# Substitutions in a nanobody modelled against a bacterial Stp1/IreP phosphatase

## The starting interface

The starting design was a 126-residue nanobody (VHH), and its target was a bacterial PP2C-type Ser/Thr phosphatase of the Stp1/IreP family. All structures and outcomes described here were computed, and none was measured. Residues are numbered sequentially along each chain, without an antibody numbering scheme.

Target sequence: MRFEAAATTDPGLRRPDNEDAYLLDTERGLFCVADGMGGHAAGEVASRLAVEALAREMARPDAGAPLDARLRAAVAAANRAILEAAGRDPTLVGMGTTLTALALATDDRSFTIAHIGDSRAYLYRQGALTQLTADHTWVQQQVDAGLLTPEEARRHPLASMLTRALGISDDPEVDIIHGELEPGDLILLCSDGLTGMVDDAELAAILARDDLPLDGLARELTAAANRNGGMDNITAILIRAEA

Starting nanobody: QVQLQESGGGLVQAGGSLRLSCAASGNTFGIEAMGWYRQAPGKERELVASINNDGDTFYADSVKGRFTISRDNAKNTVYLQMNSLKPEDTAVYYCAAYEPNLYDEERNELVPKIYWGQGTQVTVSS

Computed backbone of the complex, before any changes:
Amino acid sequence: MRFEAAATTDPGLRRPDNEDAYLLDTERGLFCVADGMGGHAAGEVASRLAVEALAREMARPDAGAPLDARLRAAVAAANRAILEAAGRDPTLVGMGTTLTALALATDDRSFTIAHIGDSRAYLYRQGALTQLTADHTWVQQQVDAGLLTPEEARRHPLASMLTRALGISDDPEVDIIHGELEPGDLILLCSDGLTGMVDDAELAAILARDDLPLDGLARELTAAANRNGGMDNITAILIRAEA
Amino acid sequence: QVQLQESGGGLVQAGGSLRLSCAASGNTFGIEAMGWYRQAPGKERELVASINNDGDTFYADSVKGRFTISRDNAKNTVYLQMNSLKPEDTAVYYCAAYEPNLYDEERNELVPKIYWGQGTQVTVSS
Repeated sequence: MRFEAAATTDPGLRRPDNEDAYLLDTERGLFCVADGMGGHAAGEVASRLAVEALAREMARPDAGAPLDARLRAAVAAANRAILEAAGRDPTLVGMGTTLTALALATDDRSFTIAHIGDSRAYLYRQGALTQLTADHTWVQQQVDAGLLTPEEARRHPLASMLTRALGISDDPEVDIIHGELEPGDLILLCSDGLTGMVDDAELAAILARDDLPLDGLARELTAAANRNGGMDNITAILIRAEA
Repeated sequence: QVQLQESGGGLVQAGGSLRLSCAASGNTFGIEAMGWYRQAPGKERELVASINNDGDTFYADSVKGRFTISRDNAKNTVYLQMNSLKPEDTAVYYCAAYEPNLYDEERNELVPKIYWGQGTQVTVSS
């Protein structure tokens, strides 16, 4: 199965810097969004280190290891790179990043996602938008426990507080998600600068458009986020399976 | 470690106004957001309004347009201006302050600490 991919990133309207990073490697079928956090540009160091370490580890010869084991090891390497950089430079202490990575198997159909934080992966299939990842936020834990409704969680003062990220501990817990592409499928990887400004109904309406090339569609996502306030850095990757 | 002192509650006629204050004291350095909750008799505590250190605000739909949250950083104080009060606004109002991003080694996760005031009664008569 053939596919195409496009990425976009925009600092938004309120931030002086862009602390998001992304990887778009169509030859290897490897895609990643990382949303950095930390004071005074430390977040952009964290997200960049994570993406670079992931790319480096996934480019290594693999001795036949399963894709999910390879992706877990690559994310562990990203976490170590962040911790080691913070150990060498006191101005980077406390930095971290989300990471949502998708790797395609050699059949260009089966995929594995490694996910930590509140960046997201979505599947758009036959007019339906489905979130593939669960947010690692404190409010999402409260929703799962029945202590908040989704509406209450969106308005909560801690709505953006992560419970997990790379750079926090030696052994962060990472979610692994498996799936298979079907012809005409569209995968969206994004940072919360998109989803904080654009709800799922508007996302689905944009993704339903058939009058734009894929890179134009990606730019429409950042444009919509900026029209709705542009409060945070906005990063999106679209992956389209050929019909 | 952080103490919250509310003031400004009382009895008011429907259509009237009140201004609540919440002064934070102690080690407030890690506080990144403050907010107001309310609890009416027989109901659960609900978020009314919040404000973070960047000045971003949220309001419950039931109070949007009538209530305004603000803060005075020099005094470590948050205010809730309540206009056009209705009998259904009658509740105990609680101030909350949020210290996020505390690492919990047992959970291997970041958790918050939430500080609560003692509450101040607001009663709106018809």

The nanobody lay against a mostly loop-built surface, with CDR3 supplying most of the contacts. Its Y98 rested on target L158, P100 on M161, and P112 on W138, L158 and M161. Binder Y103 covered target I168 and S169, while N108 formed hydrogen bonds with S169 and the backbone of D171. Binder E109 made a hydrogen bond to target Q141 and a salt bridge to R164, and L110 paired its backbone with that of T163.

In CDR2, S50 met target P157 and F58 met target R155, whose positive charge lay close to that of framework K64. Each mutant was built from and compared with the best design up to that point, called the reference.

## CDR3 and CDR2 along the target's R155–I168 stretch

Y98W+L110K was predicted to be a severely impaired binder. In the reference, Y98 had rested on target L158, and L110 had lain against T163 and I168. The mutant could not be placed reliably, so its contacts were unknown. Tryptophan needs more room than tyrosine, and lysine brings charge to a largely nonpolar contact, so either could have been responsible. The starting design remained the reference.

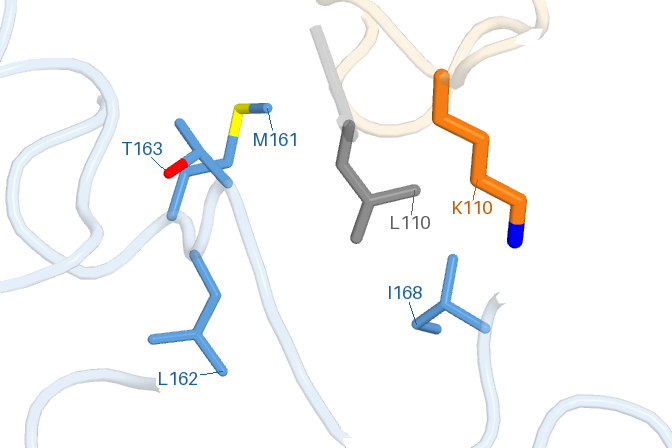
L110K is overlaid on the earlier design's pose near target M161, L162, T163 and I168, with the old side chain gray, the new one orange and target residues blue. Only one of the repeated predictions is pictured each time, with dashes for its possible hydrogen bonds; a bond that most other predictions lack is treated as absent in the text.

F58N appeared, in the model, to bind more strongly than the reference. Both side chains lay against target R155, so the contacts did not explain the gain. A small polar amide may have suited this charged neighborhood better than a phenyl ring. The mutant became the reference.

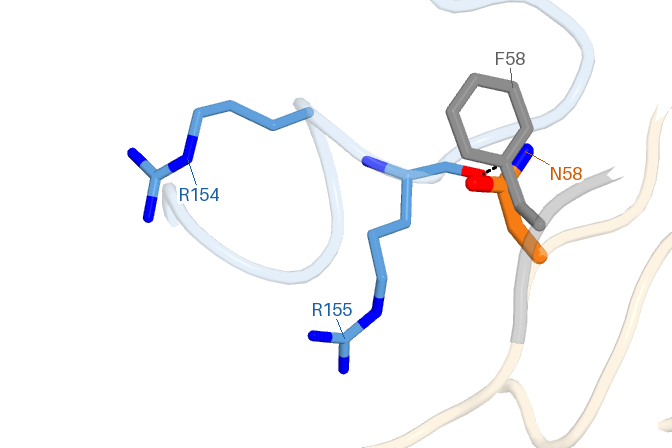
F58N is shown with target R154 and R155.

When E109Q+V111T was introduced, predicted binding improved. Binder Q109 kept the hydrogen bond to target Q141 and the contact with T163 but, being neutral, gave up the salt bridge to R164. Binder V111 had only grazed target M161, and T111 grazed both M161 and W138. The salt bridge thus seemed dispensable, perhaps because pairing charges barely repays the cost of stripping water from them. The gain could not be assigned to either substitution, and both were carried forward.

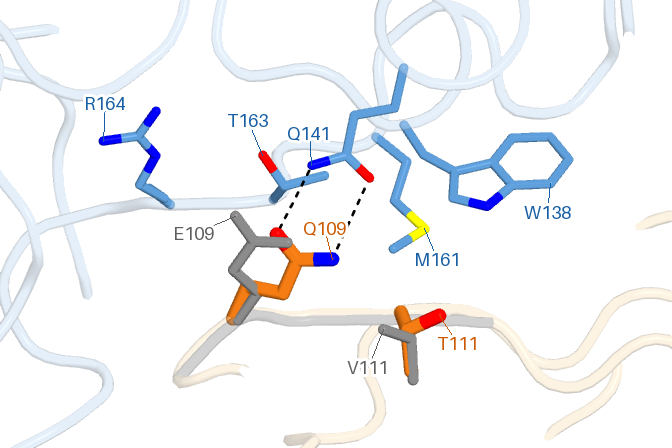
E109Q+V111T is shown with target W138, Q141, M161, T163 and R164.

With Y98L in place, the target was expected to be engaged far less well. In this reference, Y98 spanned target H156, P157 and L158, whereas leucine reached only the last two. Hydrophobicity alone was apparently insufficient, and the reach and flat face of the ring probably mattered. Tyrosine was retained.

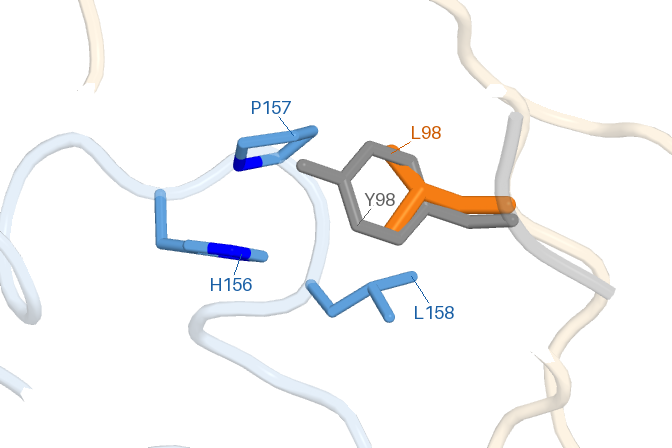
Y98L is shown with target H156, P157 and L158.

## The target's W138–M161 patch and the I168 edge

The computed verdict on T57H+P112V was an improved binder. Neither residue at binder position 57 made a lasting contact, and V112 touched the same target residues as proline had: W138, L158 and M161. The differences lay elsewhere. Binder Y98 left target P157, reached W138 and formed a hydrogen bond to H156, while binder Y37 lost its own bond to that histidine. Framework L47 gained a contact with target E152.

Releasing the backbone constraint of proline may have let CDR3 settle differently, although a contribution from H57 could not be excluded. The double mutant became the reference.

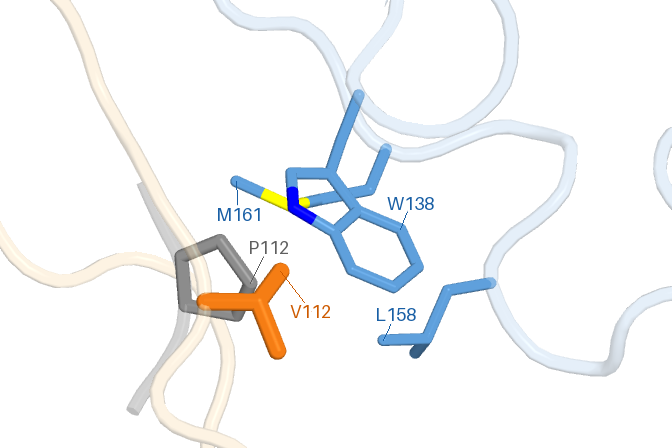
P112V is shown with target W138, L158 and M161.

T111M was predicted to bind much less strongly than the reference. Threonine had lightly brushed target W138 and M161, methionine brushed only M161, and binder L47 lost its packing against target R155. These modest changes hardly accounted for so large a loss. Threonine and the earlier valine are both β-branched, so that shape may have helped to hold the loop. T111 was kept.

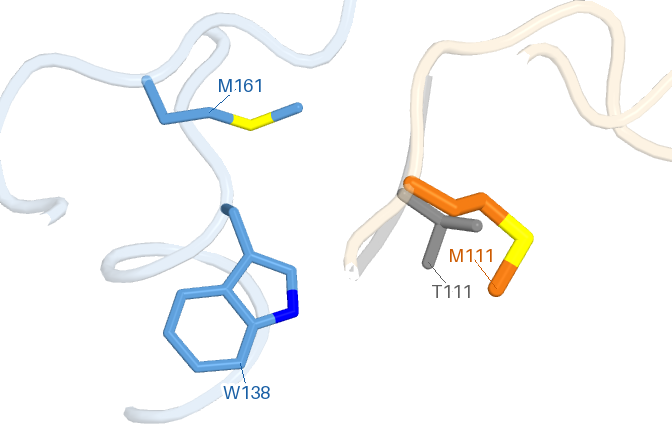
T111M is shown with target W138 and M161.

On introduction of P100R+Y103R, modelled binding declined steeply. Binder P100 had contacted target L158 and M161, but arginine kept only M161. The firm contact of Y103 with target I168 and S169 became a glancing one, and binder L47 lost its backbone hydrogen bond to target R155. Long, charged side chains were probably poor replacements for rings on these largely nonpolar surfaces, though their effects could not be separated. Neither was adopted.

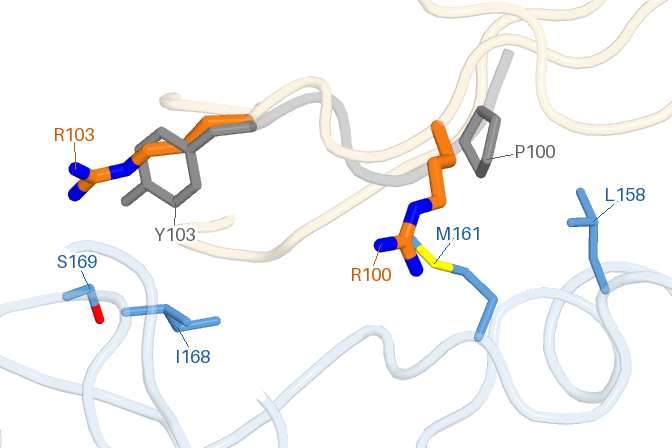
P100R+Y103R is shown with target L158, M161, I168 and S169.

With S50T+Y103F, the target was engaged less well in the prediction. Binder T50 still touched target P157, while F103 kept S169 but lost I168. Framework L47 also lost its backbone hydrogen bond to target R155 and its packing against R155 and H156. Either the added methyl group or the missing hydroxyl could have contributed, and the reference was unchanged.

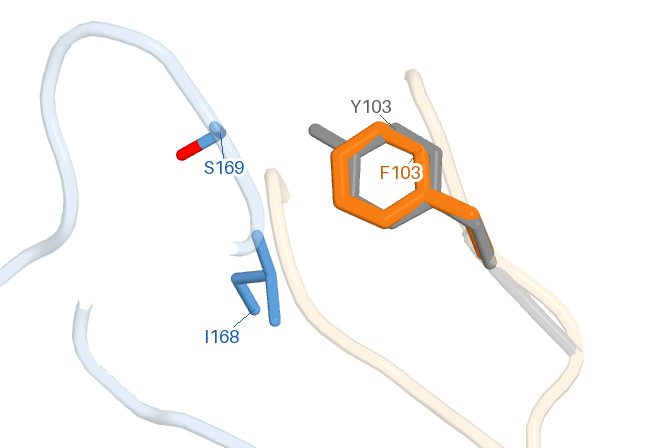
Y103F is shown with target I168 and S169.

## Around target H156, P157 and L158

A33K was judged, by prediction, a greatly impaired binder. The methyl group of A33, in CDR1, had sat against target P157, and no dependable binding arrangement emerged with lysine there. A long, charged side chain probably could not be accommodated where the two proteins approached so closely. Alanine was retained.

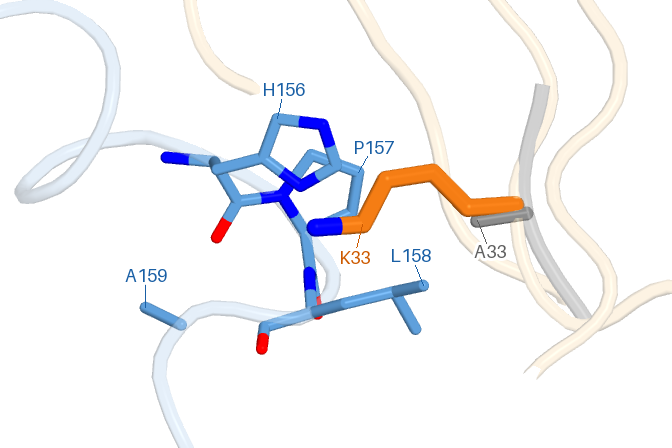
A33K is overlaid on the earlier design's pose near target H156, P157, L158 and A159.

N58G+Y98E seemed in the model to bind far more weakly than the reference. Glycine reduced the contact with target R155 to a slight touch and also grazed P157. Glutamate kept only target L158, losing the tyrosine's contacts with W138 and H156, including the hydrogen bond. Binder A33 moved from target P157 to L158 and N52 reached P157, while binder L47 gained L148 but lost its backbone bonds to E152 and R155. Replacing a ring with a carboxylate among nonpolar residues was a plausible cause, although glycine may have shared the blame. Both substitutions were dropped.

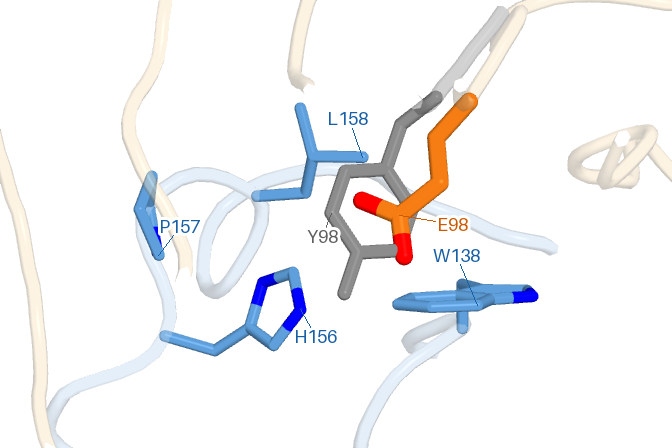
Y98E is shown with target W138, H156, P157 and L158.

When P100G+Q109E was introduced, predicted binding fell sharply. Glycine kept neither of the proline's contacts with target L158 and M161, and would also be expected to loosen CDR3. Binder E109 retained target Q141 and T163 and restored the salt bridge to R164. Binder A33 and N52 gained contacts with target L158 and P157, respectively, but L47 lost E152 and its backbone bond to R155. Whatever the salt bridge offered, it did not offset the losses, and the pair was discarded.

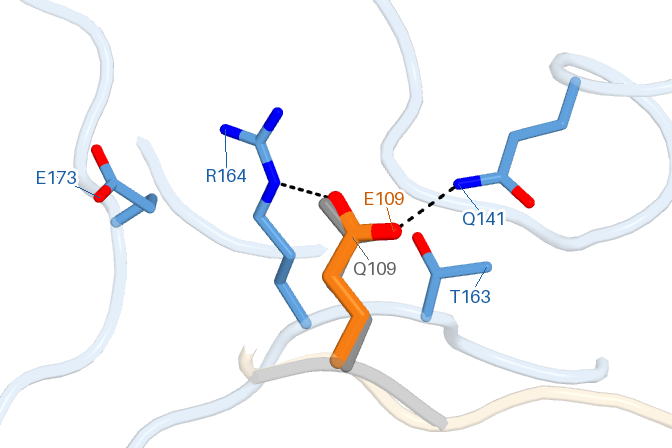
Q109E is shown with target Q141, T163, R164 and E173.

With Y98P in place, the computed engagement of the target was far poorer, and the mutant's position on it was uncertain. Proline could not be expected to reproduce the tyrosine's reach across target W138, H156 and L158, and it may also have distorted the base of CDR3. The reference stood.

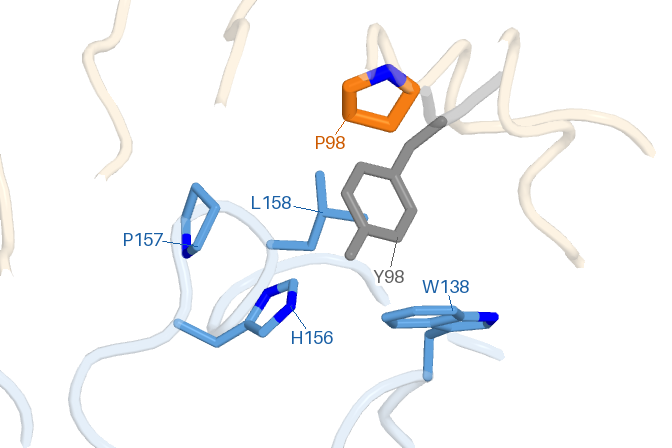
Y98P is shown with target W138, H156, P157 and L158.

Y98F was classed as an impaired binder in the prediction, though less severely than the other mutants at this position. Phenylalanine preserved the packing against target W138, H156 and L158, and lost only the hydrogen bond to H156. This suggested that the ring supplied much of the tyrosine's value and the hydroxyl added to it. Y98 was kept.

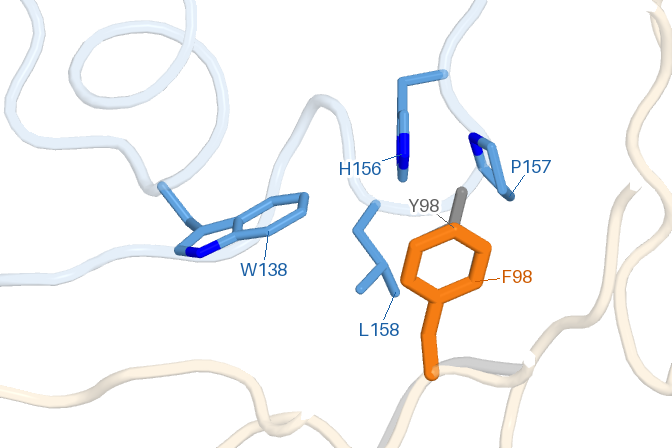
Y98F is shown with target W138, H156, P157 and L158.

## Contacts across the three CDRs and framework L47

Y103V+V112L was expected to bind much less strongly than the reference. Binder V103 lost target S169 and only skimmed I168, while L112 kept W138 and M161 but lost L158. The nanobody shifted on the target, bringing its A33 against L158 and its N52 against P157, with a hydrogen bond to that proline's backbone. Binder L47 lost target E152 and its backbone bond to R155. Valine may have been too short for one site, or leucine too bulky for the other. Neither was carried forward.

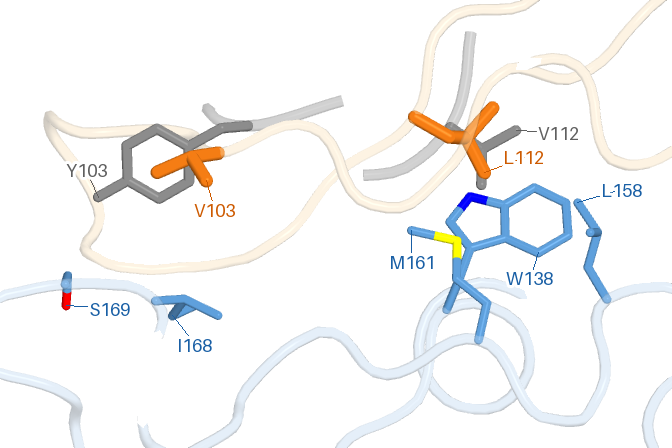
Y103V+V112L is shown with target W138, L158, M161, I168 and S169.

When S50T was introduced alone, modelled binding declined. Threonine touched target P157 as serine had, but binder L47 again lost its backbone bond to target R155 and its packing against R155 and H156. The extra methyl group may have held this loop away from the framework. S50T therefore sufficed to reproduce the L47 losses and a decline like that of S50T+Y103F, leaving any separate cost of Y103F unresolved. Serine was retained.

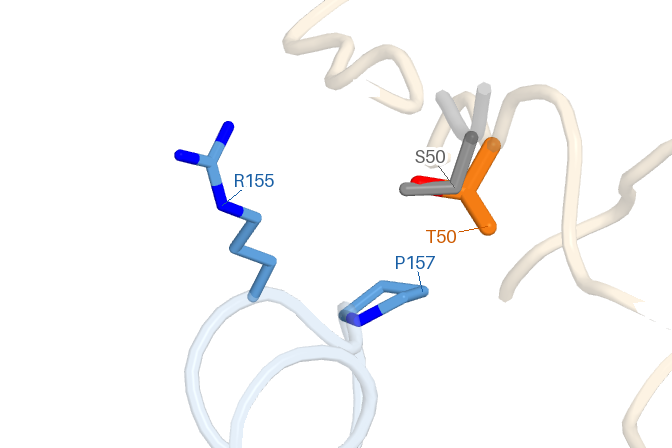
S50T is shown with target R155 and P157.

With N58F+Q109E, which restored two starting residues, predicted engagement was far worse. Binder F58 still lay against target R155, and E109 added the R164 salt bridge to its contacts with Q141 and T163. Binder A33 gained target L158, but L47 lost E152 and its backbone bond to R155. The result agreed with the earlier gain from F58N, so it did not establish that glutamate was itself harmful. N58 and Q109 were kept.

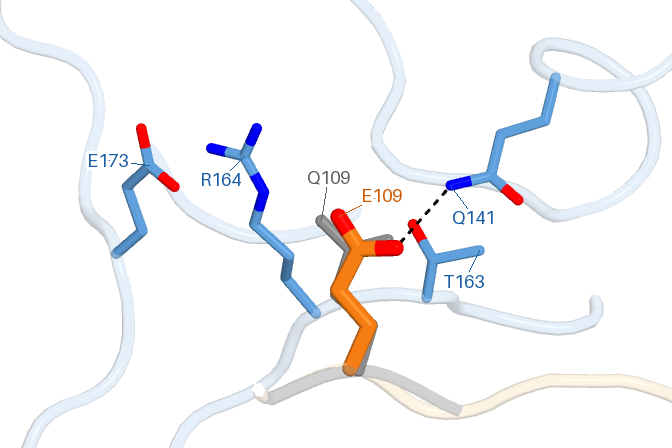
Q109E is shown with target Q141, T163, R164 and E173.

The computed verdict on A33I+I114M was a strongly impaired binder. Binder I33 added target L158 to the alanine's contact with P157, and M114 touched W138 as isoleucine had. Binder L47, however, lost its packing against target E152 and R155 and its backbone bond to R155. As with A33K, extra bulk at position 33 may have interfered with close seating, although I114M was not tested alone. The mutant was not adopted.

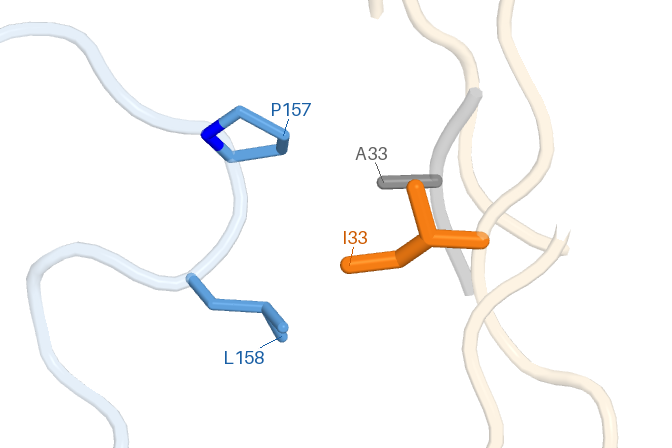
A33I is shown with target P157 and L158.

## The final interface

The best design overall carried T57H+F58N+E109Q+V111T+P112V. It was predicted to bind far better than the starting nanobody, and its interface was modelled with confidence.

Final nanobody: QVQLQESGGGLVQAGGSLRLSCAASGNTFGIEAMGWYRQAPGKERELVASINNDGDHNYADSVKGRFTISRDNAKNTVYLQMNSLKPEDTAVYYCAAYEPNLYDEERNQLTVKIYWGQGTQVTVSS

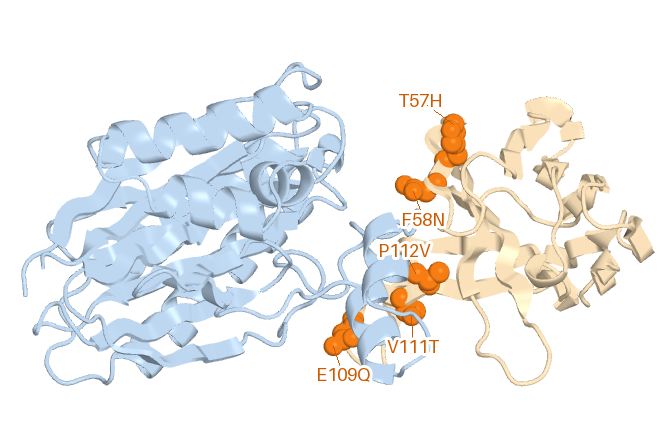
The final complex is shown with the target pale blue, the binder pale orange and the side chains that differ from the start as orange spheres.

The predictions favored close, uncharged coverage of target W138, L158 and M161 by binder Y98, P100, V112 and I114. Position 98 had the clearest requirement: an aromatic ring with a hydroxyl able to bond to target H156. The preferences for compact, nonpolar residues at 100 and 112, and for tyrosine at 103 over target I168 and S169, rested only on double mutants. Binder L110 and N108 completed that edge with hydrogen bonds to target T163, S169 and D171.

Beside target P157, the models favored small side chains, alanine at binder position 33 and serine at 50. They also favored asparagine at 58 against target R155 and a short, branched residue at 111. Neutral glutamine at 109 served target Q141 without a salt bridge to R164. Framework L47 sat against target E152, R155 and H156, and many mutants predicted to be weaker lost part of this contact even as some gained others. The changes to avoid, on these predictions, were added bulk near target P157, charge on the nonpolar surfaces, loss of the ring at binder position 98, and anything that drew the framework away from the target's E152–H156 segment.